# Fitting an antibody to the BRCT domain of REV1

A tyrosine in a surface loop of the human DNA repair protein REV1 marked the site studied here. It lies in the BRCT domain, and both chains of the starting antibody Fv, VH and VL, reached it. All structures were computed, and every verdict on binding is a prediction from a modeled interface, not a measurement.

Target: TSSTIFSGVAIYVNGYTDPSAEELRKLMMLHGGQYHVYYSRSKTTHIIATNLPNAKIKELKGEKVIRPEWIVESIKAGRLLSYIPYQL

Starting design: VH: EVQLVQSGAEVKKPGASVKVSCKASGYTFTSYGYHWVRQAPGQGLEWIGGIDLEFGNIYYRRKFQGRVTMTADTSTSTVYMELSSLRSEDTAVYYCARMDFDGDDSIIPFEYWGQGTLVTVSS VL: DVQVTQSPSSLSASVGDRVTITCRSSQSFSDGFGINLLSWYLHKPGKAPQLLIYDVSKRASGVPDRFSGSGSGTDFTLTISSLQPEDFATYYCLQDYDGKYTFGQGTKVEIK

Predicted starting complex, target first:
């Protein structure tokens, strides 16, 4: 049975991640979240990435770029954890 | 008015590379994805790959992996597709196309297309 | 590795005929939660392809009412309710599976 841990969360996966983008998609669907193949400024809530170039990090205008561990560890905890410790 | 204008026809020998350009005008260049599609003589349409300019994800059809490179130059609003190690079966018209969203944020794949670029590979 | 098969490969029809083209993909993407991006294109020699239908059933801007799309899962249909002279062309469906695209092999609609 699915849970609602990620209700209201819609992710876009940028670059290589572990778990893979395909696995992260399945986890989101199982736990009430959404996965976006394309980034939508109006609908995507979190960008999941392991790395970003420093130049790109300096260009961010409030985008939430979060390490994939946030998803895995929220599931393990059974609740949505604060993304702040996972933010790039 | 959205326009995608491609570079002109190319004639190449087997083993060479070709780089086709696609210049965008009439809109904010970096907010969109750009894709390449080809049609060889007597064949159907074939997707090659695409590039998302906002965050730089690049997708290639497996059969082209290792021979294709897609890049962009934001200063000239131009996307490029380079295909290396050309073979005669790479002879085709190459199209660029733009992905967009409609007013309800549904994906509109390939609403706008370039005029096509004929690449001929012959010995 | 999604395979997309169109049927028929070609057909002959007269102006005014109802034409139906089907598209079957080997996998559906959206198992009830994602975006199911199936679109249809018209292609004439010497011209760029023209988008007709996206998101299964939405008509693109400027596309006449005679074109409609339907379907779900892995089975999709393009219908032309009353064929016009300008509709003789090759038609392609396009499946988006997780950002990777596959065209059907095409359906050539010829004048009888």
């Amino acid at each position: 049975t699915s849970s609602t841990i990620f209700s209201g969360v819609a992710i876009y996966v940028n670059g290589y991640t572990d778990p893979s983008a395909e696995e992260l998609r399945k986890l989101m669907m199982l736990h009430g979240g959404q996965y976006h193949v394309y980034y939508s400024r109006s609908k995507t809530t979190h960008i999941i990435a392991t790395n970003l170039p420093n130049a790109k990090i300096k260009e961010l205008k409030g985008e939430k770029v979060i390490r994939p561990e946030w998803i895995v560890e929220s599931i393990k905890a059974g609740r949505l954890l604060s993304y702040i410790p996972y933010q790039l | 008015e959205v326009q995608l204008v491609q570079s002109g026809a190319e004639v190449k020998k087997p083993g060479a590379s070709v780089k086709v350009s696609c210049k965008a005008s009439g809109y904010t260049f970096t907010s969109y994805g750009y894709h390449w599609v080809r049609q060889a003589p007597g064949q159907g349409l074939e997707w090659i790959g695409g590039i998302d300019l906002e965050f730089g994800n690049i997708y290639y059809r497996r059969k082209f992996q290792g021979r294709v490179t897609m890049t962009a130059d934001t200063s000239t609003s131009t996307v490029y597709m380079e295909l290396s190690s050309l073979r005669s079966e790479d002879t085709a018209v190459y199209y660029c196309a733009r992905m967009d969203f409609d007013g309800d944020d549904s994906i509109i794949p390939f609403e706008y297309w370039g005029q096509g670029t004929l690449v001929t590979v012959s010995s | 590795d999604v395979q997309v098969t169109q049927s028929p490969s070609s057909l002959s029809a007269s102006v005014g005929d109802r034409v139906t083209i089907t598209c079957r993909s080997s996998q559906s993407f959206s198992d009830g939660f994602g975006i199911n991006l199936l679109s249809w294109y018209l292609h004439k020699p010497g011209k760029a392809p023209q988008l007709l239908i996206y998101d299964v059933s939405k008509r693109a801007s400027g596309v006449p009412d005679r074109f409609s799309g339907s379907g779900s899962g892995t089975d999709f249909t393009l219908t032309i309710s009353s064929l016009q002279p300008e509709d003789f062309a090759t038609y392609y469906c396009l499946q988006d599976y997780d950002g990777k695209y596959t065209f059907g092999q095409g359906t050539k609609v010829e004048i009888k």

Numbering runs sequentially along each chain rather than following an antibody scheme. Antibody residues carry VH or VL, and unprefixed residues belong to the target.

That tyrosine, Tyr38, initially lay against VH Met99 and VH Ile107 and hydrogen-bonded to VL Tyr101. Nearby, CDR-H2 covered a patch formed by Tyr12, Asn14, Tyr39, Ile47 and Lys56.

## CDR-H2 and the Tyr12 patch

The first design combined VH Asp52→Phe, VH Phe55→Met, VH Asn57→Asp and VH Phe101→Pro, and was predicted to improve binding. VH Phe52 traded a hydrogen bond to Tyr12 for packing against Tyr38 and Tyr39, natural partners for an aromatic ring. The flexible VH Met55 covered much the same patch as its predecessor, reaching Leu60 instead of Ile47. VH Asp57 kept the hydrogen bond to Tyr12 but lost those to the Val13 and Gly15 backbone.

In CDR-H3, VH Pro101 settled against Tyr38, which the phenylalanine had only grazed. Its neighbor VH Asp102 gained hydrogen bonds to Ser40 and Ser42 and a salt bridge to Lys43, while VH Asp105 lost its bond to Ser42. No single mutation could be credited, and all four were carried forward.

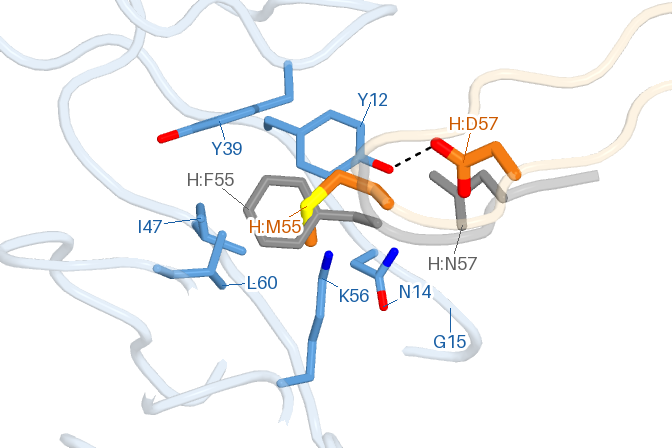
VH Phe55→Met and VH Asn57→Asp near Tyr12, Asn14, Tyr39 and Leu60, with old side chains gray, new ones orange and target residues blue. These views use one predicted model apiece and draw its polar contacts as dashes; the text goes by what most predictions agree on, which may be fewer bonds.

## CDR-H3 and the Tyr38 loop

VH Asp102→Ser, VH Ile107→Pro, VL Phe29→His and VL Tyr101→Ser together left predicted binding about level with the best design so far. The antibody adopted a different pose, in which VH Ser102 met Tyr39 and hydrogen-bonded to Lys56 and Lys58, replacing the aspartate's bonds to Ser40, Ser42 and Lys43. VH Pro107 still lay against Tyr38, but the new VL residues lost their predecessors' contacts with Val37 and Tyr38. Gains may have offset losses, and the mutations were not kept.

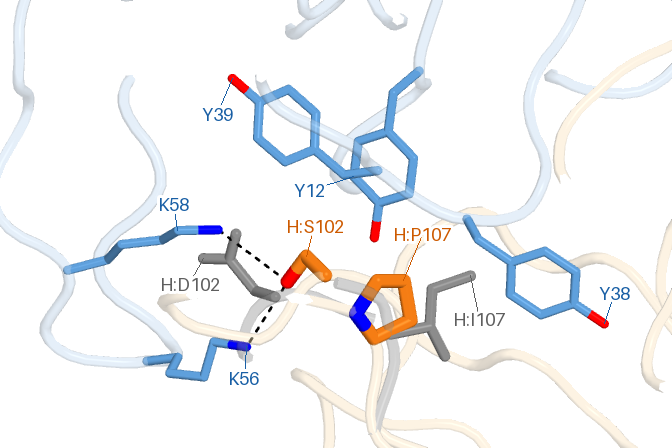
VH Asp102→Ser and VH Ile107→Pro with Tyr38, Tyr39, Lys56 and Lys58, the old binder overlaid on the new pose.

A design with VH Tyr59→Gln, VH Asp102→Arg, VL Phe29→Gly and VL Phe33→Thr was predicted to impair binding severely and was dropped. It had no reliable pose, so only the old contacts offered clues. Arginine put a positive charge where aspartate had paired with Lys43, and CDR-L1 lost the rings that had rested on Val37, His36 and Lys43. Either change could have hurt, whereas VH Tyr59 had made only faint contact.

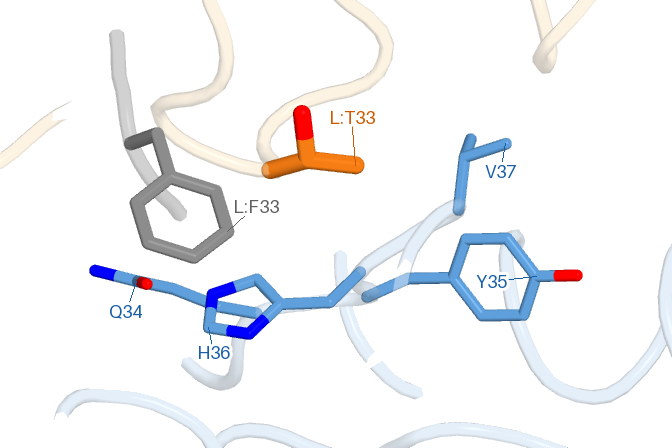
VL Phe33→Thr with Gln34, Tyr35, His36 and Val37, the old binder overlaid on the new pose.

On its own, VH Asp104→Pro made little difference to predicted binding. Both residues merely brushed Lys43, suggesting that the aspartate contributed little. Elsewhere, gains such as a hydrogen bond from VL Asp96 to Tyr38 came with lost CDR-H2 packing. The best design so far stayed as it was.

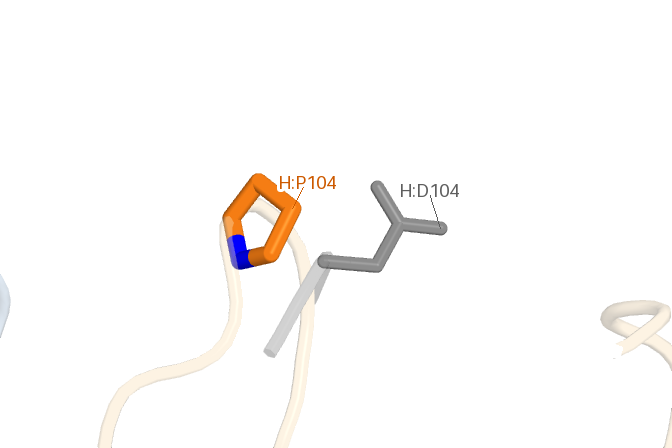
VH Asp104→Pro, with no target residue near enough to draw.

Next came VH Asp102→His, VH Ile107→Tyr, VL Phe33→Tyr and VL Asp98→Pro, which were predicted to impair binding greatly. The new contacts could not be modeled with confidence. The design removed the carboxylate that had engaged Ser40, Ser42 and Lys43, and enlarged a side chain already touching Tyr38. Lost polar bonds and crowding were both plausible causes, and the set was discarded.

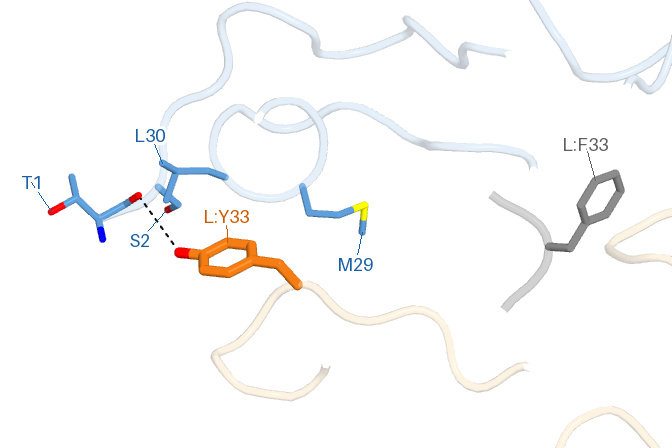
VL Phe33→Tyr with Thr1, Ser2, Met29 and Leu30, the old binder overlaid on the new pose.

## The Tyr35 edge and the surrounding CDRs

Predicted binding held roughly steady with VH Tyr59→Ile, VH Ile107→Phe, VL Phe29→Trp and VL Phe33→Gly. In a shifted pose, the broader ring of VL Trp29 reached Arg25 and Tyr35 as well as Val37, and VH Phe107 stayed on Tyr38. VL Gly33 gave up the packing on His36 and Lys43, while VH Ile59 made no lasting contact. Hydrogen bonds formed to Asn14, Ser40 and Ser42, but VH Phe52 left Tyr38 and Tyr39. This apparently even exchange was not adopted.

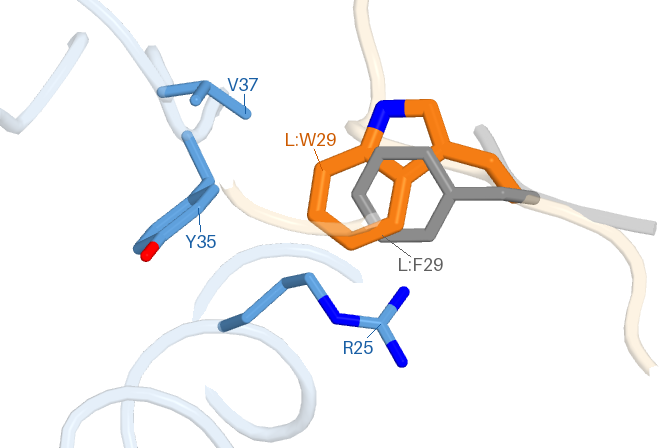
VL Phe29→Trp beside Arg25, Tyr35 and Val37.

The pair VL Asp31→Leu and VL Asp96→Tyr was predicted to impair binding sharply and was rejected. No dependable pose emerged, and the old contacts did not explain the loss: VL Asp31 had no steady partner, and VL Asp96 only skimmed Tyr38. A residue with little direct contact is not necessarily free to change.

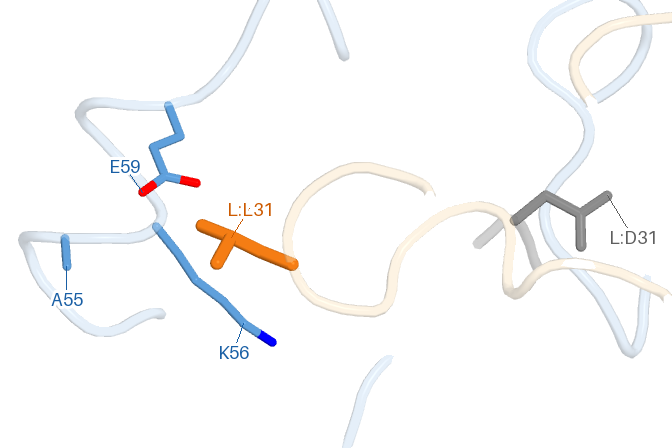
VL Asp31→Leu with Ala55, Lys56 and Glu59, the old binder overlaid on the new pose.

Combining VH Phe52→Trp, VH Met55→Ile, VL Phe33→Glu and VL Gly99→Tyr was also predicted to impair binding severely, and none was retained. The pose was uncertain, but every replaced residue had touched the target. Tryptophan may have been too large beside Tyr38 and Tyr39, or branched isoleucine less adaptable than methionine on the Tyr12 patch. VL Gly99 had bonded to Tyr38 through its backbone, an approach that a bulky side chain could disturb.

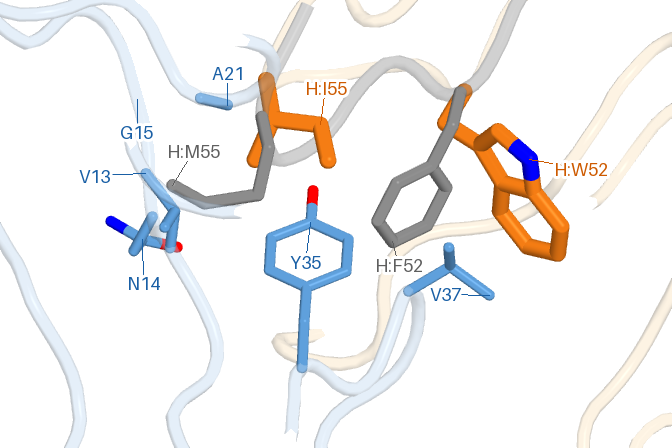
VH Met55→Ile and VH Phe52→Trp with Asn14, Tyr35 and Val37, the old binder overlaid on the new pose.

VL Asp31→Leu, this time with VL Asp98→Tyr, was predicted to impair binding. Yet both positions gained contacts where the aspartates had made little or none. VL Leu31 packed against Tyr35 and formed a backbone hydrogen bond with it, while VL Tyr98 lay against Glu22, Arg25 and Tyr35 and hydrogen-bonded to Arg25. Meanwhile, VH Ile107 came off Tyr38 and VH Met55 off Asn14. The gains at the edge may have cost more valuable central packing, and the pair was set aside.

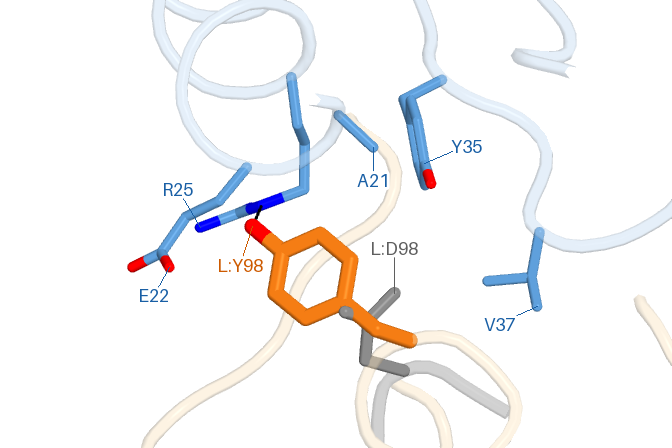
VL Asp98→Tyr near Glu22, Arg25 and Tyr35.

In CDR-H1, VH Ser31→Asp left predicted binding essentially unchanged. Neither residue made steady contact with the target, so the added charge apparently had no partner. The serine stayed.

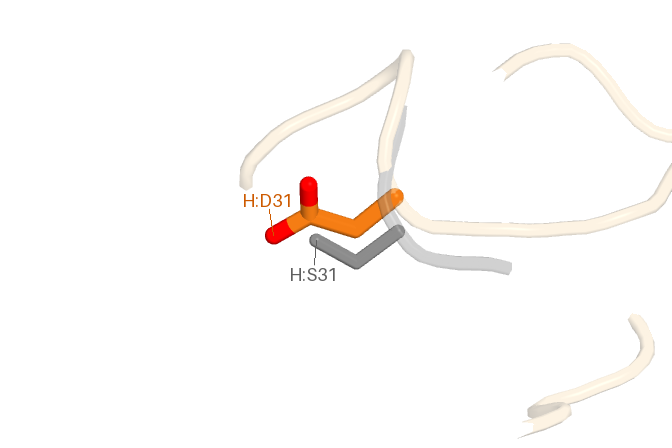
VH Ser31→Asp, with no target residue within drawing distance.

## CDR-L1 around Gln34 and Val37

A design pairing VH Asp104→Pro with VL Phe33→Asn was predicted to improve binding. VH Pro104 again just brushed Lys43. VL Asn33 gave up the phenylalanine's packing on His36 and Lys43 for a glancing contact with Gln34, and VH Asp57 lost its packing on Tyr12, so the contacts did not explain the gain. Because the proline alone had been neutral, the asparagine or its combination with proline was the likely source. Both entered the best design so far.

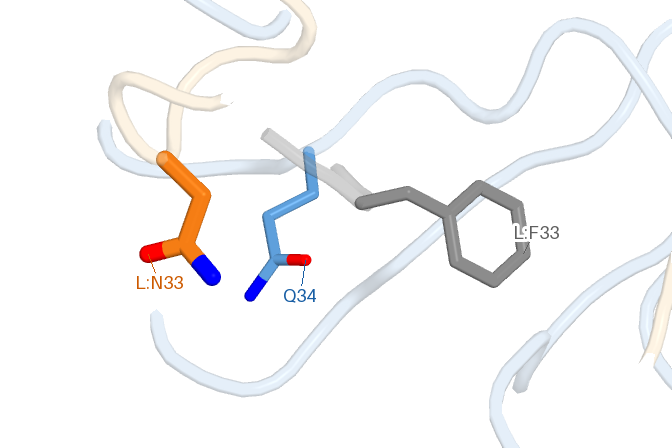
VL Phe33→Asn beside Gln34, the old binder overlaid on the new pose.

The single mutation VL Phe29→Leu was predicted to impair binding greatly. The phenylalanine had rested against Arg25 and Val37, and with leucine the antibody could not be placed reliably. Hydrophobicity alone seemed insufficient. A flat ring may matter here, since histidine and tryptophan had appeared in neutral designs and glycine in a much poorer one. VL Phe29 was retained.

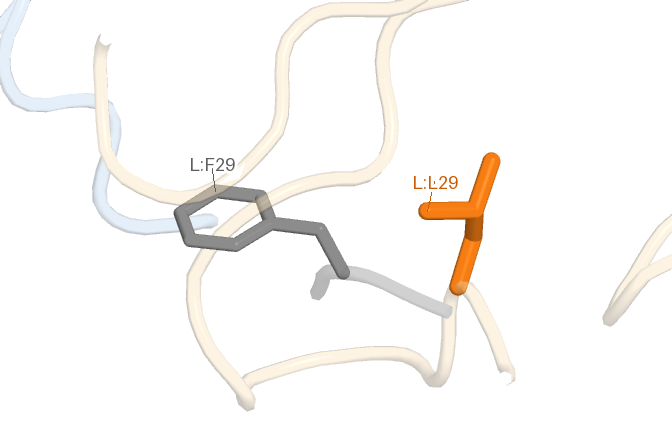
VL Phe29→Leu, the old binder overlaid on the new pose, with no target residue close enough to show.

## CDR-L3 and Tyr38

VH Met55→Leu, VH Pro101→Phe, VL Asn33→Gly and VL Tyr101→Asn were predicted to impair binding, though with some doubt. VH Leu55 kept Tyr12 and Tyr39 and reached Ile47, but lost Asn14 and Leu60. VH Phe101 spread across Tyr38, Tyr39 and Ser40, while VH Asp102 lost its bond to Ser40. VL Gly33 hardly met the target, and VL Asn101 did not preserve the hydrogen bond to Tyr38. A new salt bridge from VH Asp57 to Lys56 apparently did not compensate, and the design was not kept.

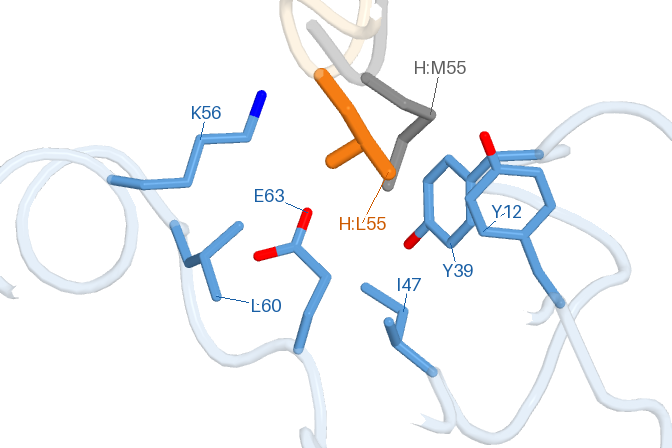
VH Met55→Leu with Tyr12, Tyr39, Ile47, Lys56 and Leu60, the old binder overlaid on the new pose.

VL Tyr101→Leu, made alone, was predicted to improve binding and was kept. Leucine gave up the hydrogen bond to Tyr38 and touched that residue only lightly. However, VH Tyr59 and VL Asp96 now packed against Tyr38, and VH Asp102 against Ser42. The smaller nonpolar side chain may have let its neighbors close in. Serine and asparagine are smaller too, but they are polar and had been tried only alongside other mutations.

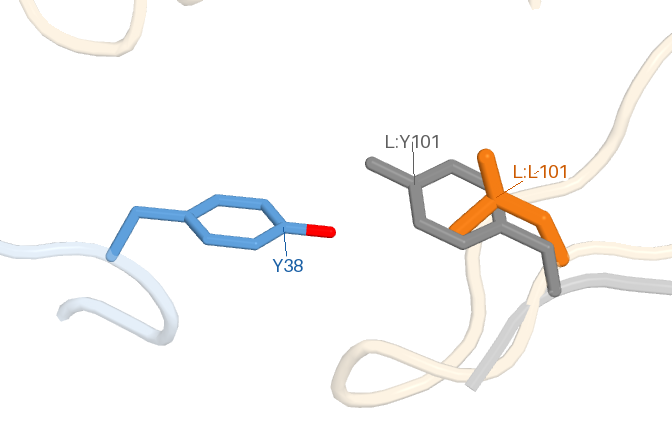
VL Tyr101→Leu next to Tyr38.

## The interface as a whole

This last design was the best overall, predicted to bind far better than the start, with moderate confidence in its modeled interface. It carried VH Asp52→Phe, VH Phe55→Met, VH Asn57→Asp, VH Phe101→Pro, VH Asp104→Pro, VL Phe33→Asn and VL Tyr101→Leu.

Final design: VH: EVQLVQSGAEVKKPGASVKVSCKASGYTFTSYGYHWVRQAPGQGLEWIGGIFLEMGDIYYRRKFQGRVTMTADTSTSTVYMELSSLRSEDTAVYYCARMDPDGPDSIIPFEYWGQGTLVTVSS VL: DVQVTQSPSSLSASVGDRVTITCRSSQSFSDGNGINLLSWYLHKPGKAPQLLIYDVSKRASGVPDRFSGSGSGTDFTLTISSLQPEDFATYYCLQDYDGKLTFGQGTKVEIK

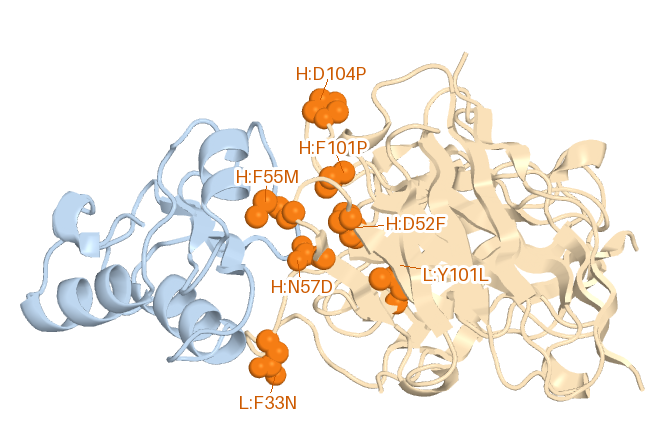
The final complex, with the target pale blue, the binder pale orange and side chains that differ from the start as orange spheres.

The predictions favored enclosing Tyr38 with largely nonpolar side chains, here VH Tyr59, VH Met99 and VH Ile107. VL Asp96 supplied a hydrogen bond, and leucine was preferred to tyrosine at VL 101. On the Tyr12 patch, the favored arrangement had a flexible hydrophobic residue at VH 55 and a hydrogen-bonding one at VH 57, with VH Glu54 pairing with Arg41 nearby. The polar stretch from Ser40 to Lys43 suited a short carboxylate at VH 102 for the serines, with the backbone of VH Gly103 and VH Pro104 holding the lysine. In CDR-L1, the predictions favored an aromatic ring at VL 29 and, alongside VH Pro104, asparagine at VL 33.

The clearest change to avoid was removing the ring at VL 29. Evidence from combined mutations also argued, less directly, against arginine or histidine at VH 102, branched residues at VH 55, leucine at VL 31 and tyrosine at VL 96, 98 or 99. Extra contacts at the rim brought no predicted gain in designs that also lost packing on Tyr38.